# Nanobody variants against a PadR family regulator

The target is a bacterial PadR family transcriptional regulator, and the site poses a problem of mixed chemistry. Exposed leucines at the end of a helix lie among acidic and basic side chains, so a binder has to cover nonpolar surface without stranding the neighbouring charges away from water.

Target sequence: MPRLPMPPGTLAMLVLRVLHSGPLHGYAIAQRIRALSDSVLDAEEGSLYPTLQRMLLEGWVKAEAGVSETGRQVRFYTLTREGAKQLKREVAEYEQATAAIQAILRTA

Starting nanobody (VHH): QLQLVESGGGLVQAGGSLRLSCTASGSTYRIGWFRQGPGKEREFVAYIESDGSDTYYADSVKGRFTISRDNAKNTLYLQMNSLKSEDTAVYYCAARGTNNYADLVWGKGTRVTVSS

Computed backbone of the complex, before any changes:
Amino acid sequence: MPRLPMPPGTLAMLVLRVLHSGPLHGYAIAQRIRALSDSVLDAEEGSLYPTLQRMLLEGWVKAEAGVSETGRQVRFYTLTREGAKQLKREVAEYEQATAAIQAILRTA
Amino acid sequence: QLQLVESGGGLVQAGGSLRLSCTASGSTYRIGWFRQGPGKEREFVAYIESDGSDTYYADSVKGRFTISRDNAKNTLYLQMNSLKSEDTAVYYCAARGTNNYADLVWGKGTRVTVSS
């Protein structure tokens, strides 16, 4: 499929989802989103890092210094208990919205 | 619209102390500090809950910095002790906007320079 714009309001949900499997640094988060979406979605730096800053303040993630696979000093993000709760809420709301939209599209 | 104004920045010698303040134009929920060093990305420093009951610190400042708030004055504080040259940065306070999905509201920042 061709590349699509990141749907508005979904980036935090996708970040929470990929961190559910373990800690990742920022570049790895972007790579994971691209890989899991079969390259349909990209988390650009201009939106990813402001989203991570908000998620840090919300307490959904924590940041720890570490060393990447390539030996670089990076910041690893880890999902918190509150972040896991938020992930469930975000997914449930997204699924409800998607179902409602699909119902409209099918009732022509 | 919520406004945040930082103050208290300045020049201080390594090993010294400085207290930053952030005055909000109204009540805030969770509020915190970020900082941006020369040529670096903005990084998280600390946050505090609306009632002061929960705090969290970045590893780089834990044990040296203390966040606190005075809700009667709508003011957030950051007490910085044992300052190091790597603490040199523009310090920003940030708060959640009016809804849970809004971007953060930021202050204009206050510069802290730690001389060796």

All structures and binding effects described here are computed predictions, and none has been measured. Numbering runs sequentially along each chain and follows no antibody scheme.

In the starting model, binder residues Phe34, Tyr47 and Leu104 surround target Leu57. Binder Phe44 rests on target Leu56, and binder Trp106 on target Gln53. Salt bridges join binder Arg96 to target Glu58 and binder Glu43 to target Arg75. Each step edits the current lead, initially this design, and is judged against it.

## 1. R96Y

R96Y, in the binder's CDR3 loop, is predicted to impair binding severely. Arg96 lies against target Glu58 and pairs with its charge, whereas the tyrosine variant has no reliable placement on the target. Tyrosine can donate a hydrogen bond but is neutral, so the lost salt bridge is a likely cause.

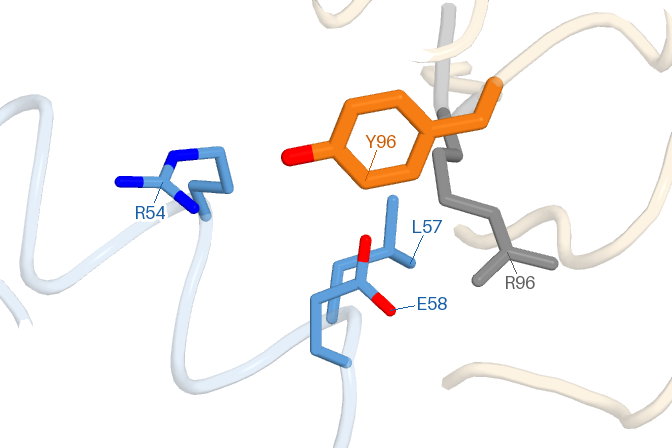
R96Y near target Arg54, Leu57 and Glu58, with the old side chain in gray, the new one in orange and target residues in blue. Throughout, dashed lines are the polar contacts of just the one model drawn; a bond that most other predictions lack is treated as absent in the text.

## 2. A94S/R96Y/Y101N

A94S/R96Y/Y101N scores far below the current lead. Binder Ala94 only grazes target Leu57, and binder Tyr101 does the same at target Glu93. The variant's binding mode is uncertain, but R96Y is already damaging alone, so the lesson is simply that its polar companions do not rescue it.

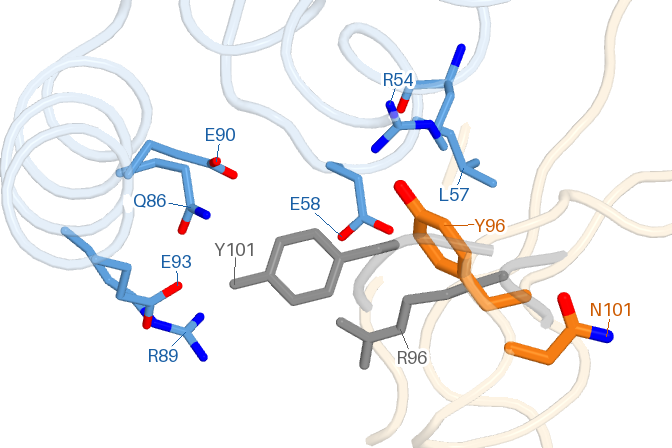
R96Y and Y101N near target Arg54, Leu57, Glu58, Glu90 and Glu93.

## 3. A94V/R96K

A94V/R96K is markedly inferior by the score. Lysine retains the charge that binder Arg96 offers target Glu58, yet no convincing complex emerges. The salt bridge may need arginine's reach and flat guanidinium group, or the branched valine may crowd the space beside target Leu57.

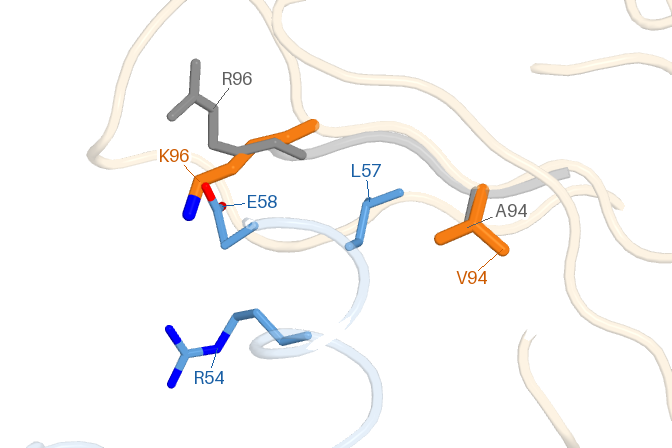
R96K and A94V beside target Arg54, Leu57 and Glu58.

## 4. R30N

With R30N, in CDR1, predicted binding is greatly impaired. Binder Arg30 lies along target Leu57 and Glu58 and hydrogen-bonds to their backbone at the helix end, where free carbonyls tend to welcome a positive group. The variant cannot be placed with confidence, plausibly because asparagine lacks both the length and the charge.

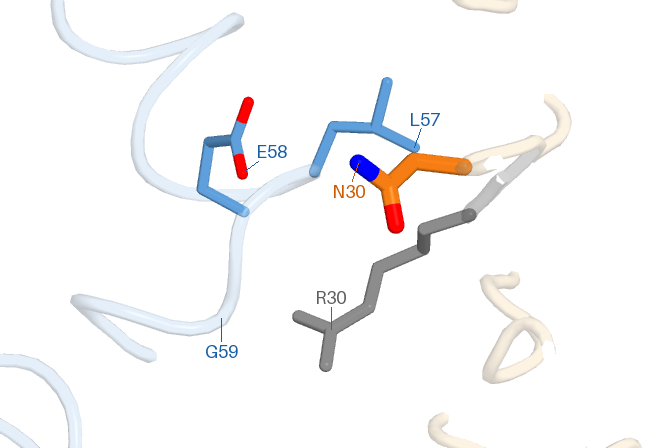
R30N beside target Leu57, Glu58 and Gly59.

## 5. R30E/L104D

The pair R30E/L104D scores far below the current lead. It removes the Arg30 contacts along with the binder leucine that covers target Arg54 and Leu57, leaving no dependable model. Binder Glu30 could repel target Glu58, while binder Asp104 would probably be costly to bury against a leucine.

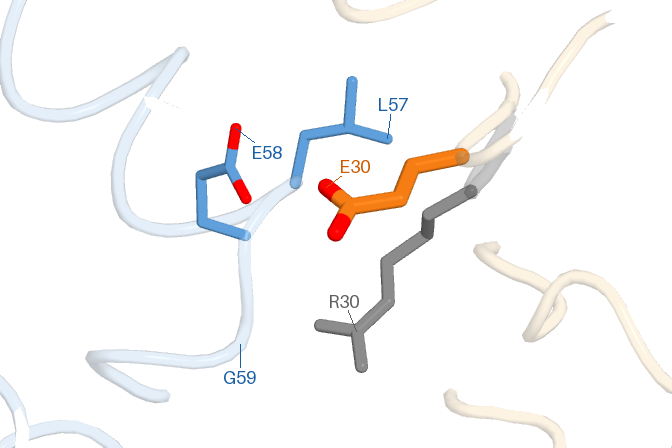
R30E beside target Leu57, Glu58 and Gly59.

## 6. R30H/Y47M

R30H/Y47M is predicted to impair binding sharply. Histidine is shorter than arginine and mostly neutral, and methionine removes the binder ring that covers target Leu57 and Gly59 from the edge of CDR2. The new contacts are unresolved. Step 4 makes position 30 a suspect, although either edit could contribute.

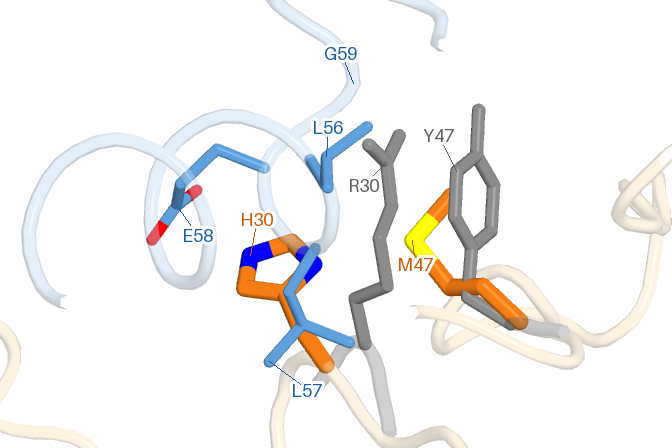
R30H and Y47M around target Leu56, Leu57, Glu58 and Gly59.

## 7. A95T/Y101D/L104W

By the score, A95T/Y101D/L104W is greatly inferior. Binder Ala95 and Tyr101 make only marginal contacts, whereas Leu104 sits against target Arg54 and Leu57. Tryptophan may be too large there, and binder Asp101 may repel target Glu93. Without a trustworthy complex, both ideas remain conjecture.

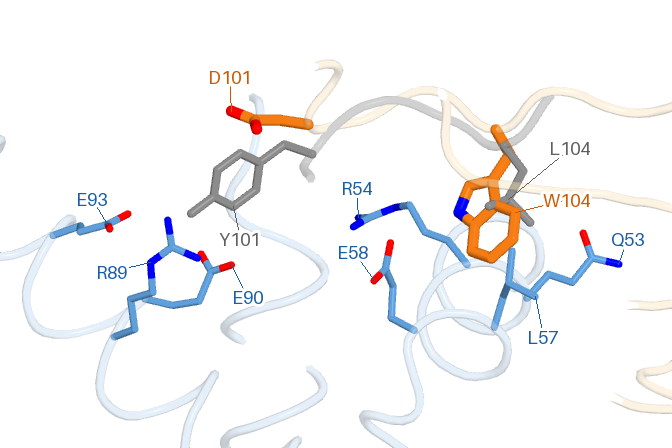
L104W and Y101D with target Gln53, Arg54, Leu57, Glu90 and Glu93.

## 8. R30P/N100S

R30P/N100S scores far below the current lead. Proline cannot donate the hydrogen bonds that binder Arg30 makes to the target backbone, and it may distort CDR1. Binder Asn100 only brushes target Arg54, so R30P is the likelier reason that the variant finds no settled position.

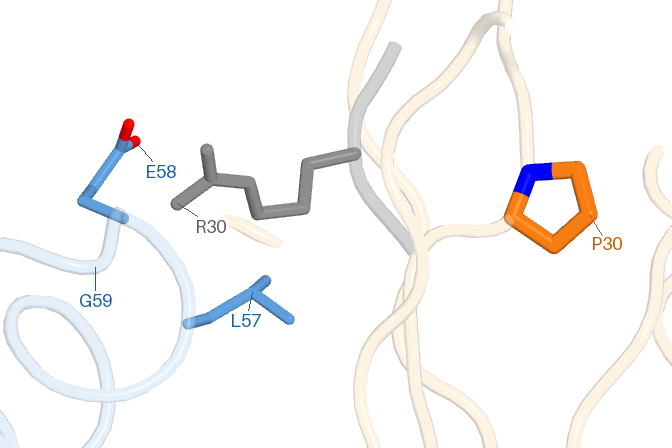
R30P beside target Leu57, Glu58 and Gly59.

## 9. E49N/N100K

E49N/N100K is predicted to improve binding. Where binder Asn100 skimmed target Arg54, Lys100 makes a backbone hydrogen bond to it and forms salt bridges with target Glu90 and Glu93 on another helix. Binder position 49, in CDR2, has no persistent contact before or after. The new charge pairing is a plausible explanation, though removing an acid may also help. Both edits are carried into the new lead.

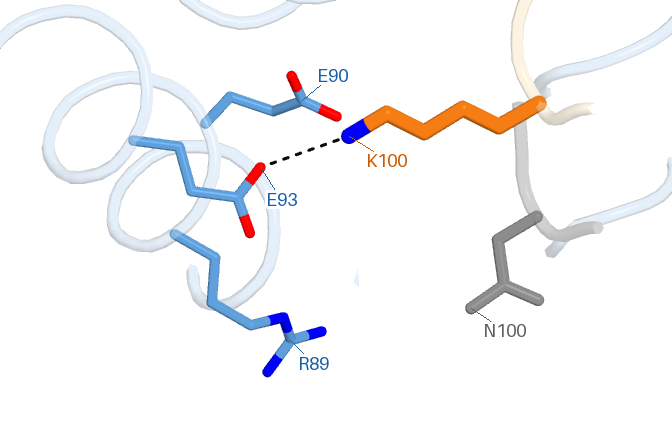
N100K near target Arg89, Glu90 and Glu93.

## 10. I31V/Y47D/K100N

I31V/Y47D/K100N is far inferior by the score. The binder gives up the lysine that pairs with target Glu90 and Glu93, trims a residue that scarcely reaches target Leu57, and swaps the Tyr47 ring for a carboxylate. No credible complex results. A charge against target Leu57 and Gly59 looks especially unfavorable, but its effect is not isolated.

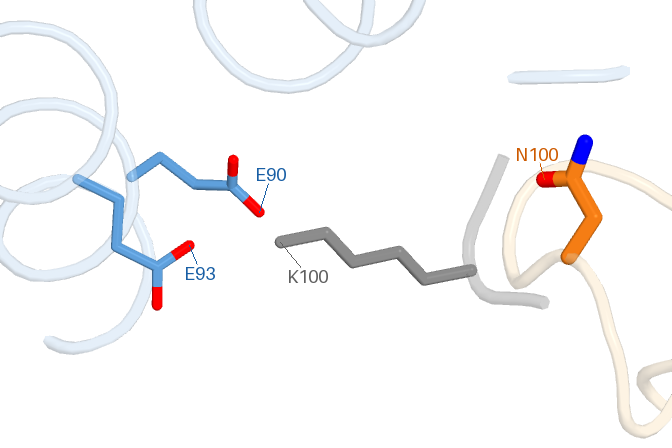
K100N near target Glu90 and Glu93.

## 11. I31M/T98R/K100N

I31M/T98R/K100N scores above the current lead and replaces it. Binder Met31 touches target Leu57 as lightly as isoleucine does, and position 98 has no lasting contact as either residue. Returning to Asn100 gives up the salt bridges and leaves a faint contact with target Arg54.

These contacts do not explain the gain, although binder Arg98 might compensate for the lost positive charge. The result does show that Lys100 is dispensable in this setting, which increases the suspicion on Y47D in step 10.

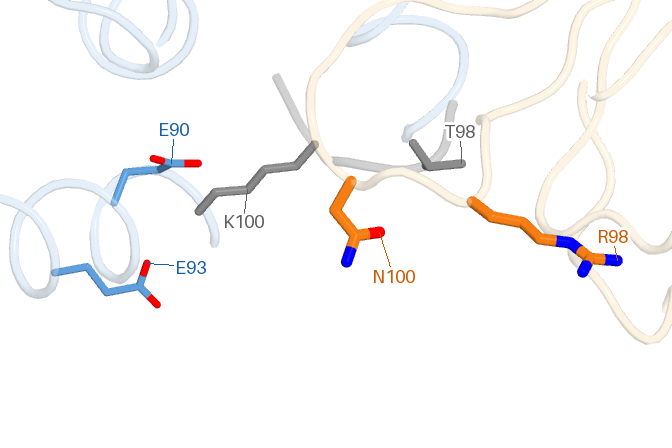
K100N and T98R with target Glu90 and Glu93.

## 12. Y29D/G97T/R98Y

Y29D/G97T/R98Y scores about level with the current lead and is not kept. None of these binder positions engages the target steadily, before or after. Elsewhere, binder Arg96 gains packing against target Glu58, while binder Leu104 loses it against target Gln53. These loop positions appear tolerant, and the charge of Arg98 does not seem essential.

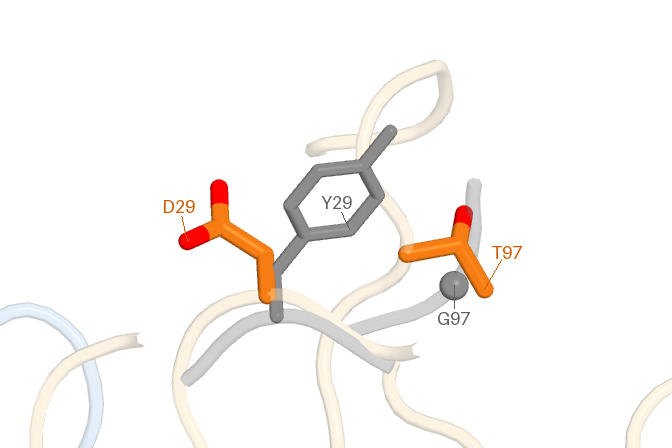
Y29D and G97T, with no target residue close enough to be drawn.

## 13. R30W/Y47H

R30W/Y47H is predicted to impair binding heavily. In the current lead, binder Arg30 lies against target Leu57 and Glu58, and binder Tyr47 against target Leu57 and Gly59. The variant has no well-defined binding mode. A rigid, neutral indole is probably a poor substitute for arginine, and histidine offers a smaller, more polar ring than tyrosine.

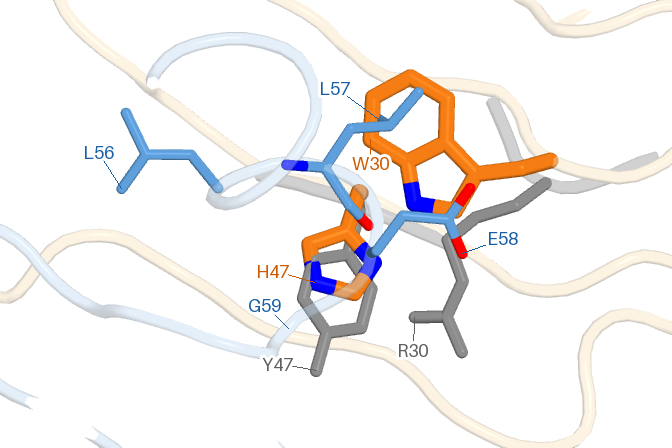
R30W and Y47H around target Leu56, Leu57, Glu58 and Gly59.

## 14. G32E

G32E scores far below the current lead. Binder Gly32 sits on the strand after CDR1, just within reach of target Leu57, and glutamate here leaves the complex in doubt. The absence of a side chain probably makes room for that leucine, whereas glutamate would push bulk and charge into a nonpolar space.

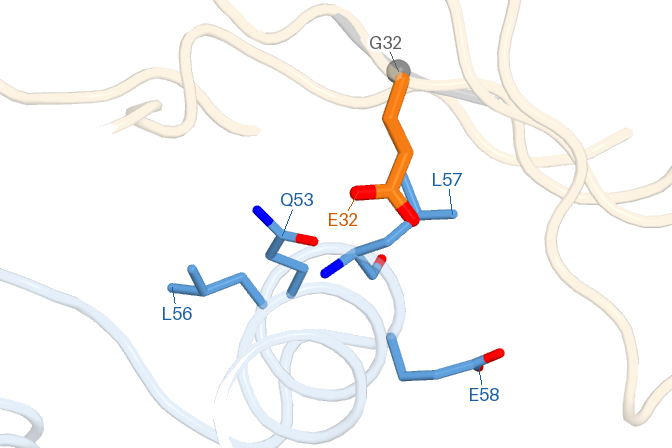
G32E near target Gln53, Leu56, Leu57 and Glu58.

## 15. R30K/Y47P

R30K/Y47P leaves predicted binding roughly unchanged, and the current lead stays. Binder Lys30 preserves the packing against target Leu57 and Glu58, adding a salt bridge to Glu58 and a hydrogen bond to its backbone. Binder Pro47 hardly reaches target Leu57, but binder Phe44 now contacts that leucine. The salt bridge from binder Glu43 to target Arg75 disappears.

Gains and losses may cancel here. Lysine's fit suggests that position 30 needs a long, positive side chain, and the Tyr47 ring is replaceable in this combination.

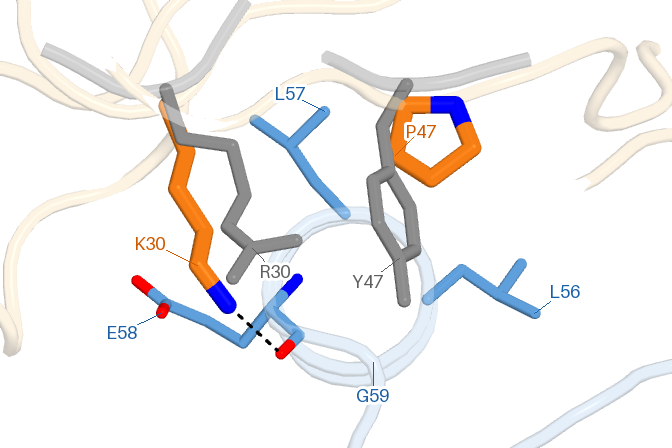
R30K and Y47P around target Leu56, Leu57, Glu58 and Gly59.

## 16. R30Y/G32F/Y47W

R30Y/G32F/Y47W is inferior by a wide margin in the score. All three binder positions border target Leu57, and the variant cannot be reliably positioned there. Although aromatic rings often suit leucine, these probably overfill its space while removing the positive charge beside target Glu58.

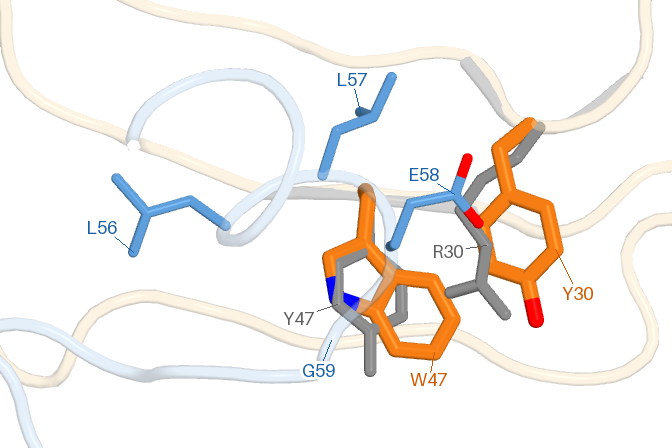
R30Y and Y47W around target Leu56, Leu57, Glu58 and Gly59.

## 17. Y101H

Y101H is superior by the score and is carried forward. In the preceding lead, binder Tyr101 has no stable target contact, whereas His101 hydrogen-bonds to target Glu90. As a lone edit, it earns the credit. The compact imidazole probably places a donor where the carboxylate can accept it.

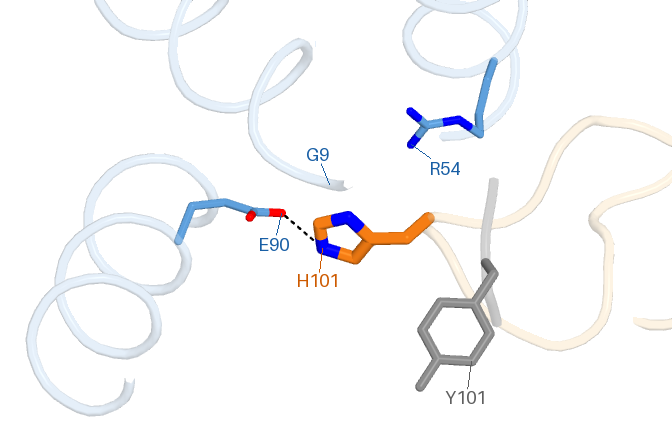
Y101H near target Gly9, Arg54 and Glu90.

## The resulting design

The best design comes from step 17 and carries I31M/E49N/T98R/Y101H. It scores far above the start, and its interface is modelled with confidence.

Final sequence: QLQLVESGGGLVQAGGSLRLSCTASGSTYRMGWFRQGPGKEREFVAYINSDGSDTYYADSVKGRFTISRDNAKNTLYLQMNSLKSEDTAVYYCAARGRNNHADLVWGKGTRVTVSS

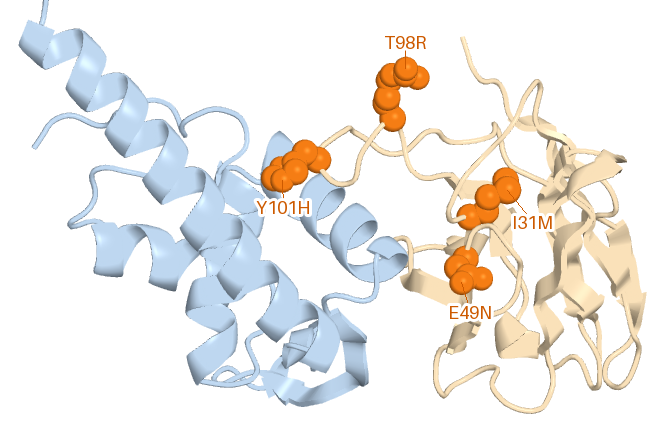
The whole final complex, with the target in pale blue, the binder in pale orange and side chains that differ from the start as orange spheres.

## What this target wants

The predictions favor a nonpolar cradle for target Leu57, formed by binder Phe34, Tyr47 and Leu104, with Gly32 leaving room. Binder Phe44 and Trp106 extend the cover to target Leu56 and Gln53, and binder Glu43 pairs with target Arg75. The roles of Phe34, Glu43, Phe44 and Trp106 rest on modelled contacts alone, since no step edits them.

Around target Glu58, the predictions favor long, positive side chains: arginine at binder position 96, and arginine or possibly lysine at 30. Target Glu90 offers a further polar contact, met by binder His101. Beside it, binder Asn100 makes a backbone hydrogen bond to target Arg54 and rests against target Glu58 and Trp60 in the final model.

The predictions disfavor neutral replacements at binder positions 30 and 96, and acids or extra bulk around target Leu57, though the evidence at binder positions 47 and 104 comes only from combined edits. Binder positions 29, 97 and 98 appear to leave the most freedom.